Sequence variants of a minibinder against the ferric uptake regulation protein

The target is the ferric uptake regulation protein from Neisseriales.

Target sequence: MQPCHHSSLDHELDAAAQWCLSRGEKLTDQRREVLALLLAASGSMKAYDLLAEIQKQKPTAAPPTVYRALDFLVSAGLAHKLDSTNSFVACRDFEHPHHGLMLICNRCHSVKELTDERIEARLLEDAAVHGFQVATQDIEVRGLCQRCSLAEHAEAA

Starting binder sequence: GPRVKEAMEAFAKLMSEKNMGPHEEEAARVARRLSPEERAEAKVLFEAQFGLSFDEQLRMMGAA

Predicted complex (target, then binder):
């Protein structure tokens, strides 16, 4: 008998399940498993990385299983599709529908989601001044995270 | 037509449960070459065969 797993990951998954229920949807076991992998990842994951992880426990798992789960998670706002890297990351602030600001490290591929209403409002305001109609999309910014920036300075010394 | 057949073969390989990464790259490559008419035909065939949204599949592969 393995010990009862009681962690912040389980609490995050339960919160996501409750949020799905409040929307008239269900975080099925497969959807929960994929979301758990995204939450546990240090960065973004590609669909094939997710399938490989699932296959460690379910060797017969198939690509459609992953694609269906990802489609649900993105449409429900529980995950973001990162277009620049063609990958996925869990949404940490799923209870507040918004344009996500994603800081993507070029070196380690970690992703930090920022939620800042002032940045979003300023973008919409400036776009409107230029007659640009902003679609609902996440904003992706490439750079270096603190850890990689520090490592780069240490290597140069 | 022949491009649609090639695309459907690439999707079948992608959905086969083997080497998903290379097959995803190939399916995306072939799908990008489809004309709007060919995409409409492929959409019907893909959705009938795999039970997945064609348009969402292309978006997830970066081939929209």
């Amino acid at each position: 008998m393995q010990p009862c797993h009681h962690s912040s990951l389980d609490h995050e998954l339960d919160a996501a399940a409750q949020w799905c229920l409040s929307r008239g949807e269900k975080l099925t076991d497969q959807r929960r498993e994929v979301l758990a992998l995204l939450l546990a990842a240090s960065g973004s994951m590609k669909a094939y990385d997710l399938l490989a992880e699932i296959q460690k426990q379910k060797p017969t798992a198939a690509p459609p299983t992953v694609y269906r789960a990802l489609d649900f998670l993105v449409s429900a706002g529980l995950a973001h599709k990162l277009d620049s890297t063609n990958s996925f990351v869990a949404c940490r602030d799923f209870e507040h529908p918004h344009h996500g600001l994603m800081l993507i490290c070029n070196r380690c591929h970690s992703v930090k989601e920022l939620t800042d209403e002032r940045i979003e409002a300023r973008l919409l305001e400036d776009a409107a001044v230029h007659g640009f109609q902003v679609a609902t999309q996440d904003i992706e910014v490439r750079g270096l995270c603190q850890r990689c920036s520090l490592a780069e300075h240490a290597e140069a010394a | 037509g022949p491009r649609v057949k090639e695309a459907m073969e690439a999707f079948a390989k992608l959905m086969s449960e083997k080497n998903m990464g290379p097959h995803e790259e190939e399916a995306a490559r072939v799908a990008r070459r489809l004309s709007p008419e060919e995409r409409a035909e492929a959409k019907v065939l893909f959705e009938a065969q795999f039970g997945l949204s064609f348009d969402e599949q292309l978006r997830m592969m970066g081939a929209a």

All structures and binding outcomes described here come from computation, not from experiment.

Design 1. E17L, in a loop of the binder, gives a poorer predicted binder than the starting design, which remains the parent sequence (the best so far, on which each change is made). Leucine replaces a negative charge with a hydrophobic side chain. Neither binder can be placed reliably on the target, so contacts cannot explain the difference.

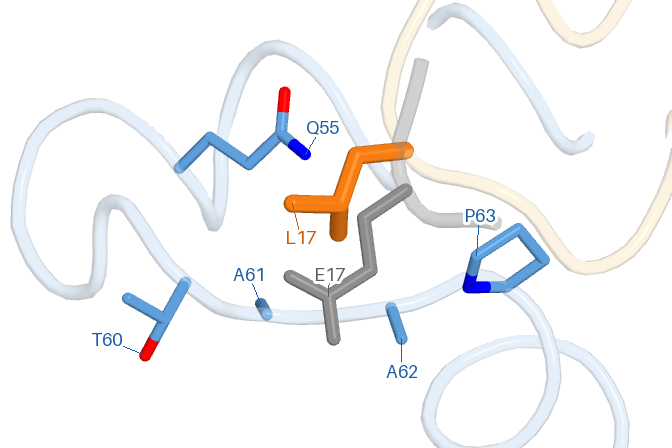
E17L is shown with the old side chain in gray, the new one in orange, and target residues Q55, T60, A61, A62 and P63 in blue. In every panel, a dashed line is a polar contact in that particular model; the text follows the consensus of the predictions, so the two can differ.

Design 2. The loop change L52D is expected to hurt binding and is not kept. The binding mode is uncertain both before and after the change. Aspartate is costly to bury where a leucine would fit, but this is only a possible reason.

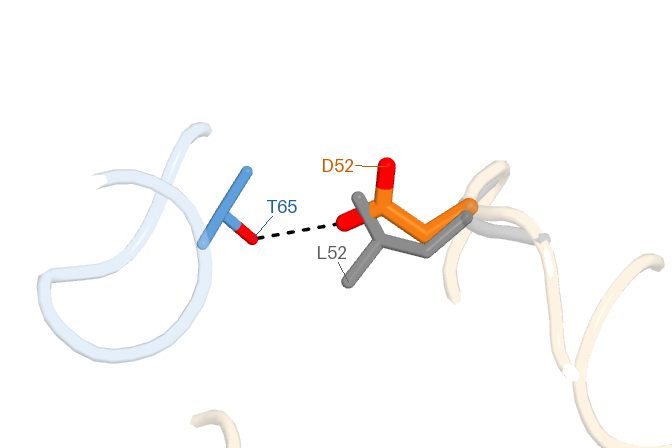
L52D is shown with target T65, with the old binder laid onto the new pose.

Design 3. With M60R, in helix 4 of the binder, predicted affinity decreases. A flexible, nonpolar side chain becomes a positively charged one, and the model still settles on no dependable placement from which to read contacts. The parent sequence is unchanged.

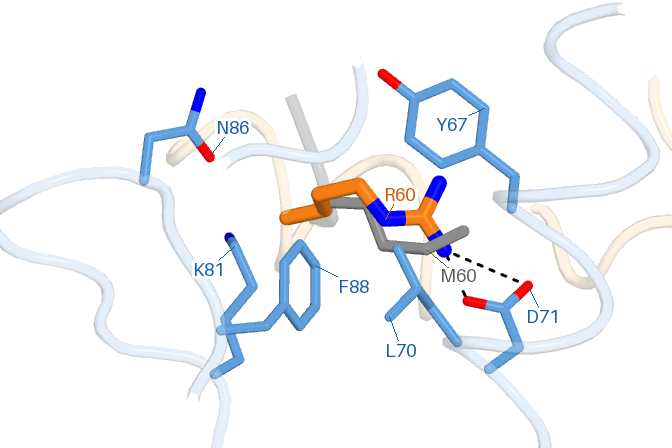
M60R is shown with target Y67, L70, D71, K81, N86 and F88.

Design 4. M60F, at the same position, is computed to be favorable. The binder now takes a well-defined pose, with F60 resting against Y67, L70, D71 and V74 on a target helix and F88 on a target strand. This largely hydrophobic patch probably suits a broad, rigid ring better than flexible methionine or charged arginine. M60F is carried forward.

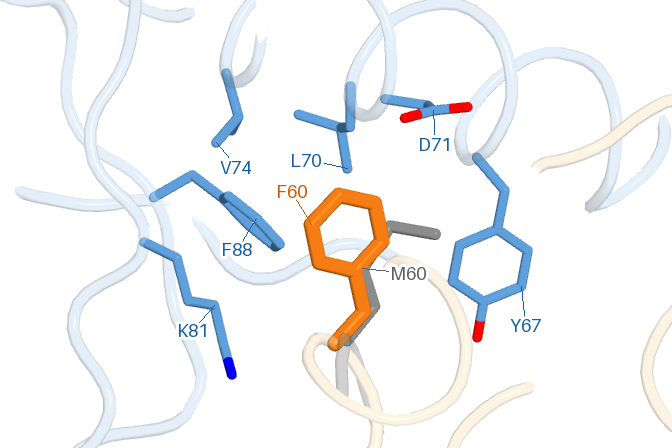
M60F is shown with target Y67, L70, D71, V74, K81 and F88.

Design 5. Q57K, also in helix 4, makes predicted binding far weaker than that of the new parent sequence. Binder Q57 lies against target Y67, whereas the lysine variant has no reliable placement. The neutral amide may fit beside the tyrosine ring in a way that a longer, charged side chain cannot. Q57 stays.

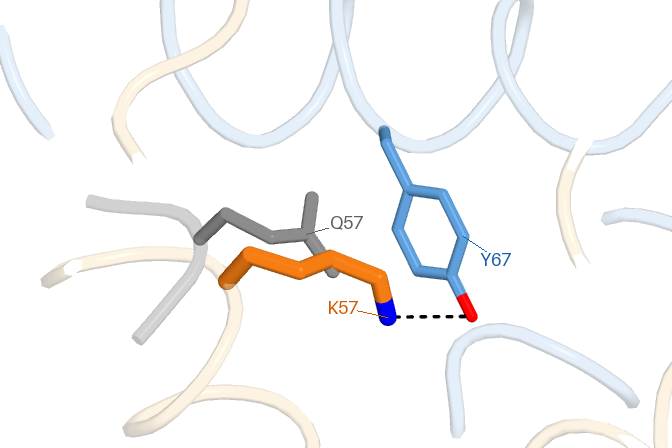
Q57K is shown with target Y67.

Design 6. F60V yields a much poorer predicted binder and is discarded. In the parent sequence F60 spans target Y67, L70, D71, V74 and F88, and with valine the pose becomes uncertain. Valine is presumably too short to cover this patch, and its branching near the backbone is also less suited to a helix.

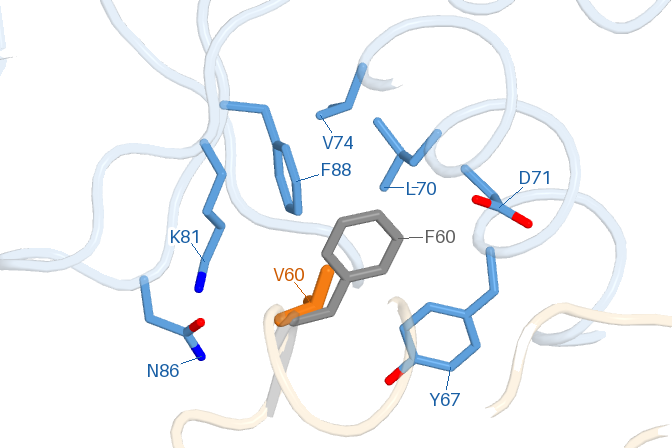
F60V is laid onto the earlier design's pose, with target residues including Y67, L70, V74 and F88.

Design 7. E17Y leaves predicted affinity about the same. Glutamate and tyrosine each only graze target P63 from this binder loop, so the ring appears to find little new surface to cover. The parent sequence keeps E17.

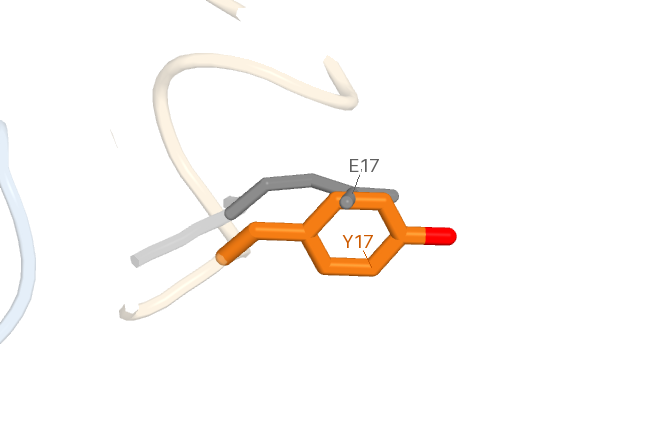
E17Y is shown with no target residue close enough to be drawn.

Design 8. E24T, in helix 2 of the binder, is computed to be strongly unfavorable. E24 forms a hydrogen bond to target Y67, and the threonine variant lacks a clear binding mode. Threonine can also form hydrogen bonds, but it probably cannot reach the tyrosine from this position. The change is dropped.

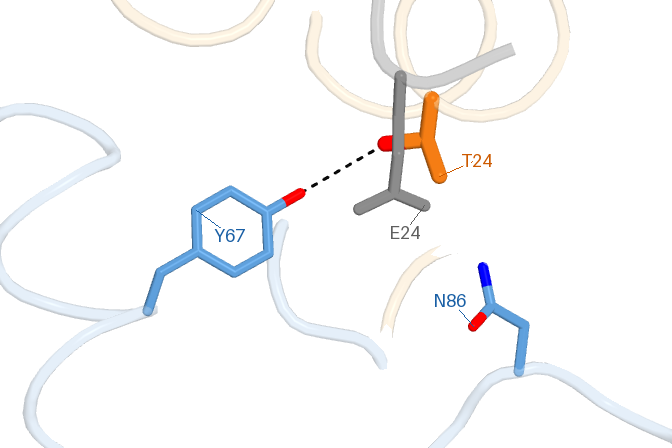
E24T is shown with target Y67 and N86.

Design 9. With E17A, predicted affinity increases greatly. Alanine makes only the marginal contact with target P63 that glutamate does, so the contacts do not explain the gain. Loss of the charge alone seems insufficient, since tyrosine makes little difference and leucine, tested before M60F, is computed to be unfavorable. A small side chain may simply suit the loop. The parent sequence becomes E17A+M60F.

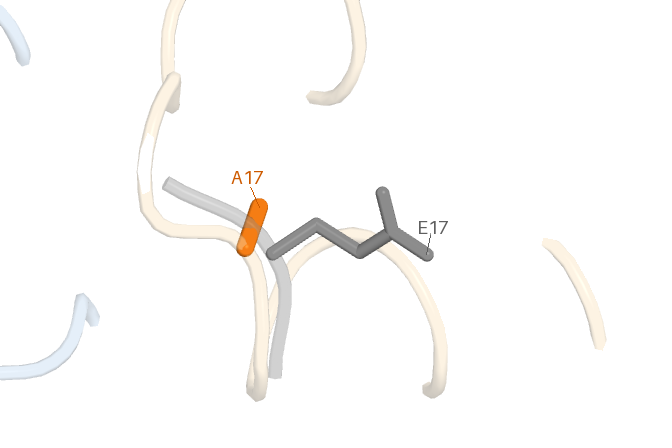
E17A is shown with no target residue near enough to appear.

Design 10. Q57Y is expected to hurt binding severely. Where glutamine sits against target Y67, a second aromatic ring might in principle stack with it, but the variant cannot be placed with confidence. Together with the lysine result, this suggests that the site accepts neither added bulk nor positive charge easily. Glutamine is retained.

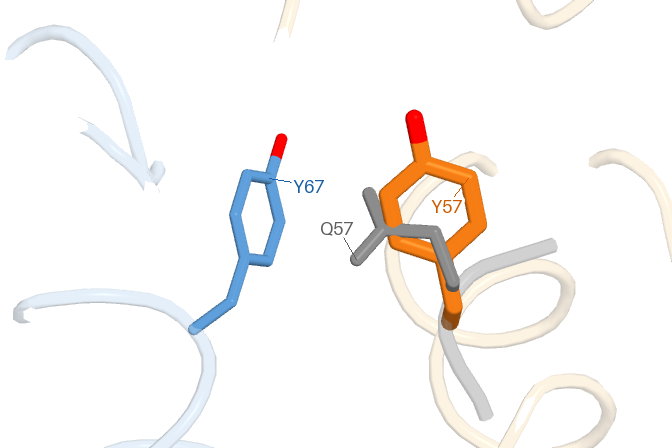
Q57Y is shown with target Y67.

Design 11. G21Q, in helix 2, gives a better predicted binder. Glycine has no side chain and scarcely meets target Y48, while glutamine both lies against that tyrosine and forms a hydrogen bond to it. These added interactions are the likely source of the gain, perhaps aided by glutamine's greater preference for helices. G21Q joins the parent sequence.

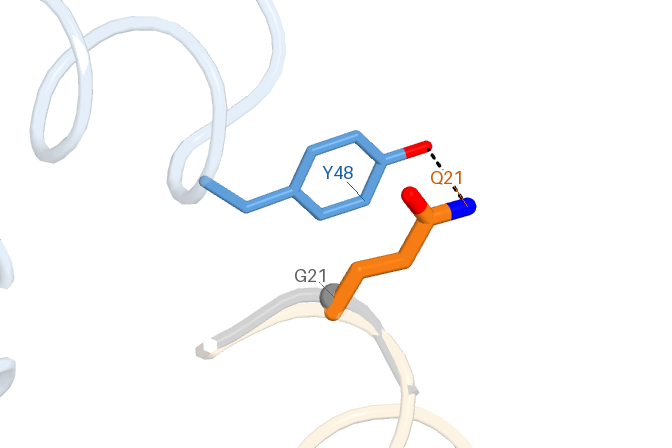
G21Q is shown with target Y48.

Design 12. Predicted binding is stronger with E56S, in helix 4. Binder E56 holds its negative charge close to that of target D71, and serine replaces this pairing with a hydrogen bond to the same aspartate. Relief of repulsion and the new bond probably both contribute, although this change cannot separate them. The parent sequence is now E17A+G21Q+E56S+M60F.

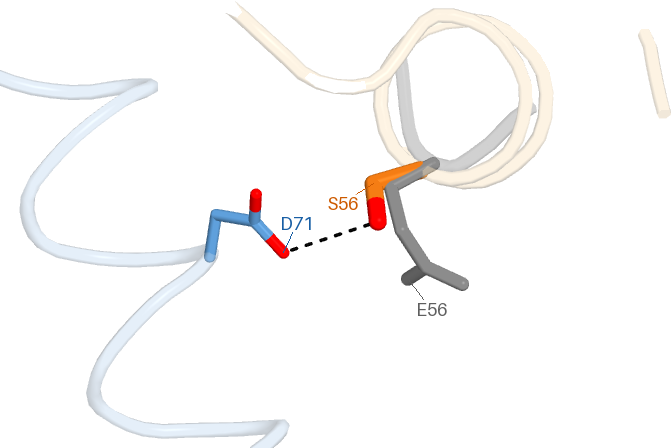
E56S is shown with target D71.

Design 13. S53D, in the loop before helix 4, is computed to be roughly neutral and is not adopted. Both serine and aspartate are only at the edge of contact with target D71. An acidic side chain here may be too distant or too exposed to solvent to feel the repulsion inferred at binder position 56.

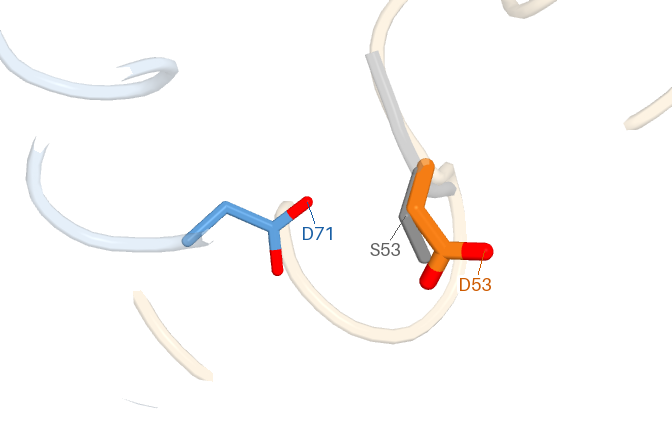
S53D is shown with target D71.

Design 14. With M61H, in helix 4, predicted affinity decreases sharply. Binder M61 only brushes target Y67 and N86, yet the histidine variant loses the defined pose. Such light contacts do not account for so large an effect. M61 is kept.

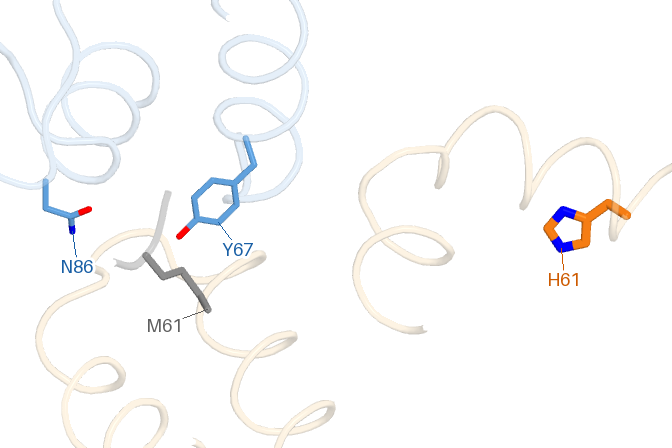
M61H is laid onto the earlier design's pose, with target Y67 and N86.

Design 15. R59N, in the same helix, produces a far poorer predicted binder. Binder R59 forms a salt bridge with target D83, lies along target K81 despite their like charges, and hydrogen bonds to the K81 backbone. Asparagine preserves only a separate hydrogen bond from the binder's own backbone to K81. It likely lacks the reach and charge needed for the other interactions, and the parent sequence retains arginine.

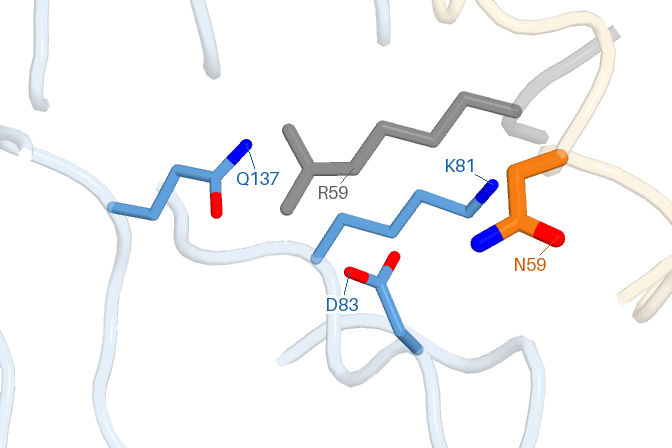
R59N is shown with target K81, D83 and Q137.

Design 16. M61S is computed to be highly unfavorable and is set aside. As with histidine, no trustworthy pose remains, and methionine's slight contact with target Y67 and N86 offers little explanation. Since both a polar ring and a small polar side chain fare badly, M61 may provide nonpolar packing that holds helix 4 in position.

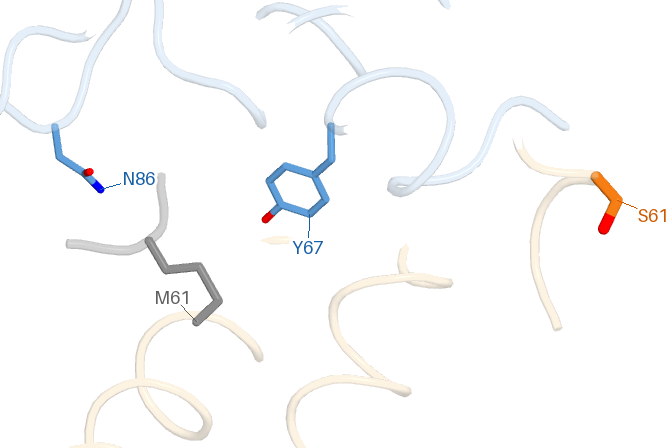
M61S is laid onto the earlier design's pose, with target Y67 and N86.

Design 17. L14V, in helix 1, leads to much weaker predicted binding. Binder L14 presses against target Y67, and the valine variant has no settled placement. Both side chains are hydrophobic, so the loss plausibly reflects valine's shorter reach or its poorer fit in a helix. L14 remains.

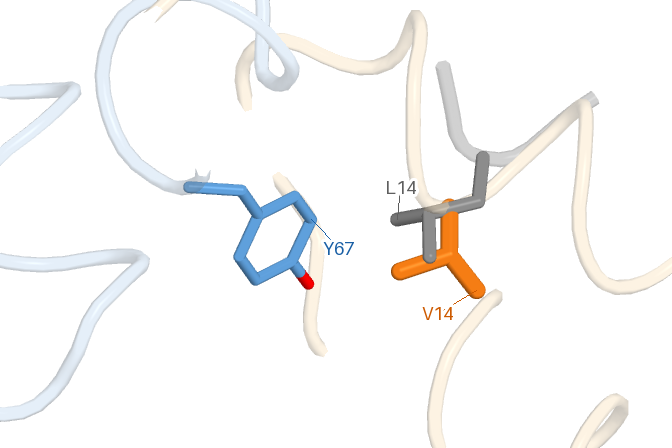
L14V is laid onto the earlier design's pose, with target Y67.

Design 18. F50L, in helix 3, is expected to hurt binding greatly and is not carried forward. F50 hydrogen bonds to target R68 through its backbone, which leucine could also do, yet the variant's pose is uncertain. That contact therefore does not explain the result. The ring may instead support the binder's fold and so position the backbone.

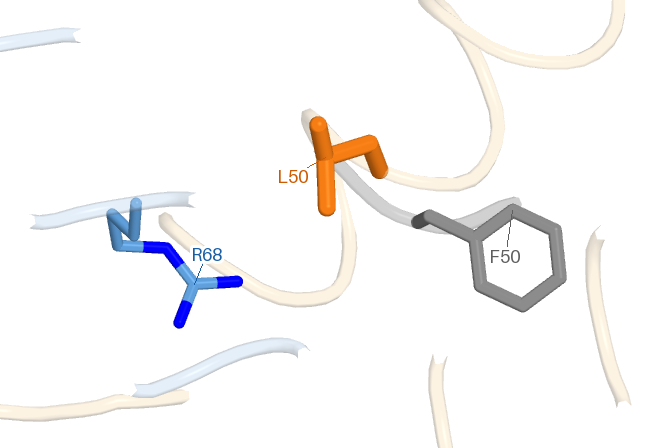
F50L is laid onto the earlier design's pose, with target R68.

The best sequence overall is design 12, E17A+G21Q+E56S+M60F. It is a far better predicted binder than the starting design, and its interface is modelled with confidence.

Final binder sequence: GPRVKEAMEAFAKLMSAKNMQPHEEEAARVARRLSPEERAEAKVLFEAQFGLSFDSQLRFMGAA

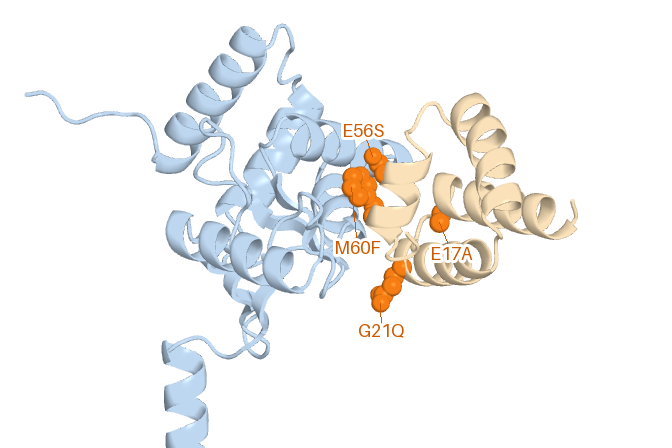
The whole final complex is shown with the target in pale blue, the binder in pale orange, and the side chains that differ from the start as orange spheres.

The predictions favor a binder built around target Y67 and the adjoining patch of L70, V74 and F88. Phenylalanine at binder position 60 covers that patch and is preferred to methionine, arginine or valine. Around Y67, the binder fares best with leucine at 14, a hydrogen-bonding glutamate at 24 and a neutral glutamine at 57. Other nonpolar binder residues extend the modelled interface: M15 meets target P64 and Y67, M20 meets A47, Y48, L51, P63 and Y67, and L52 meets Y67 and R68. Of these three, only L52 is varied, and aspartate there is disfavored.

Beyond this center, the predictions favor polar side chains matched to their partners: glutamine at binder position 21 for target Y48, serine at 56 for target D71, and arginine at 59 for target D83 and the K81 backbone. They also favor alanine at 17, phenylalanine at 50 and methionine at 61, for reasons that contacts with the target do not reveal. The changes to avoid, by these predictions, are a negative charge at binder position 56, shorter side chains at 14, 24, 59 or 60, lysine or tyrosine at 57, and polar replacements at 61. Even swaps that stay hydrophobic, such as L14V and F50L, can carry a large predicted cost.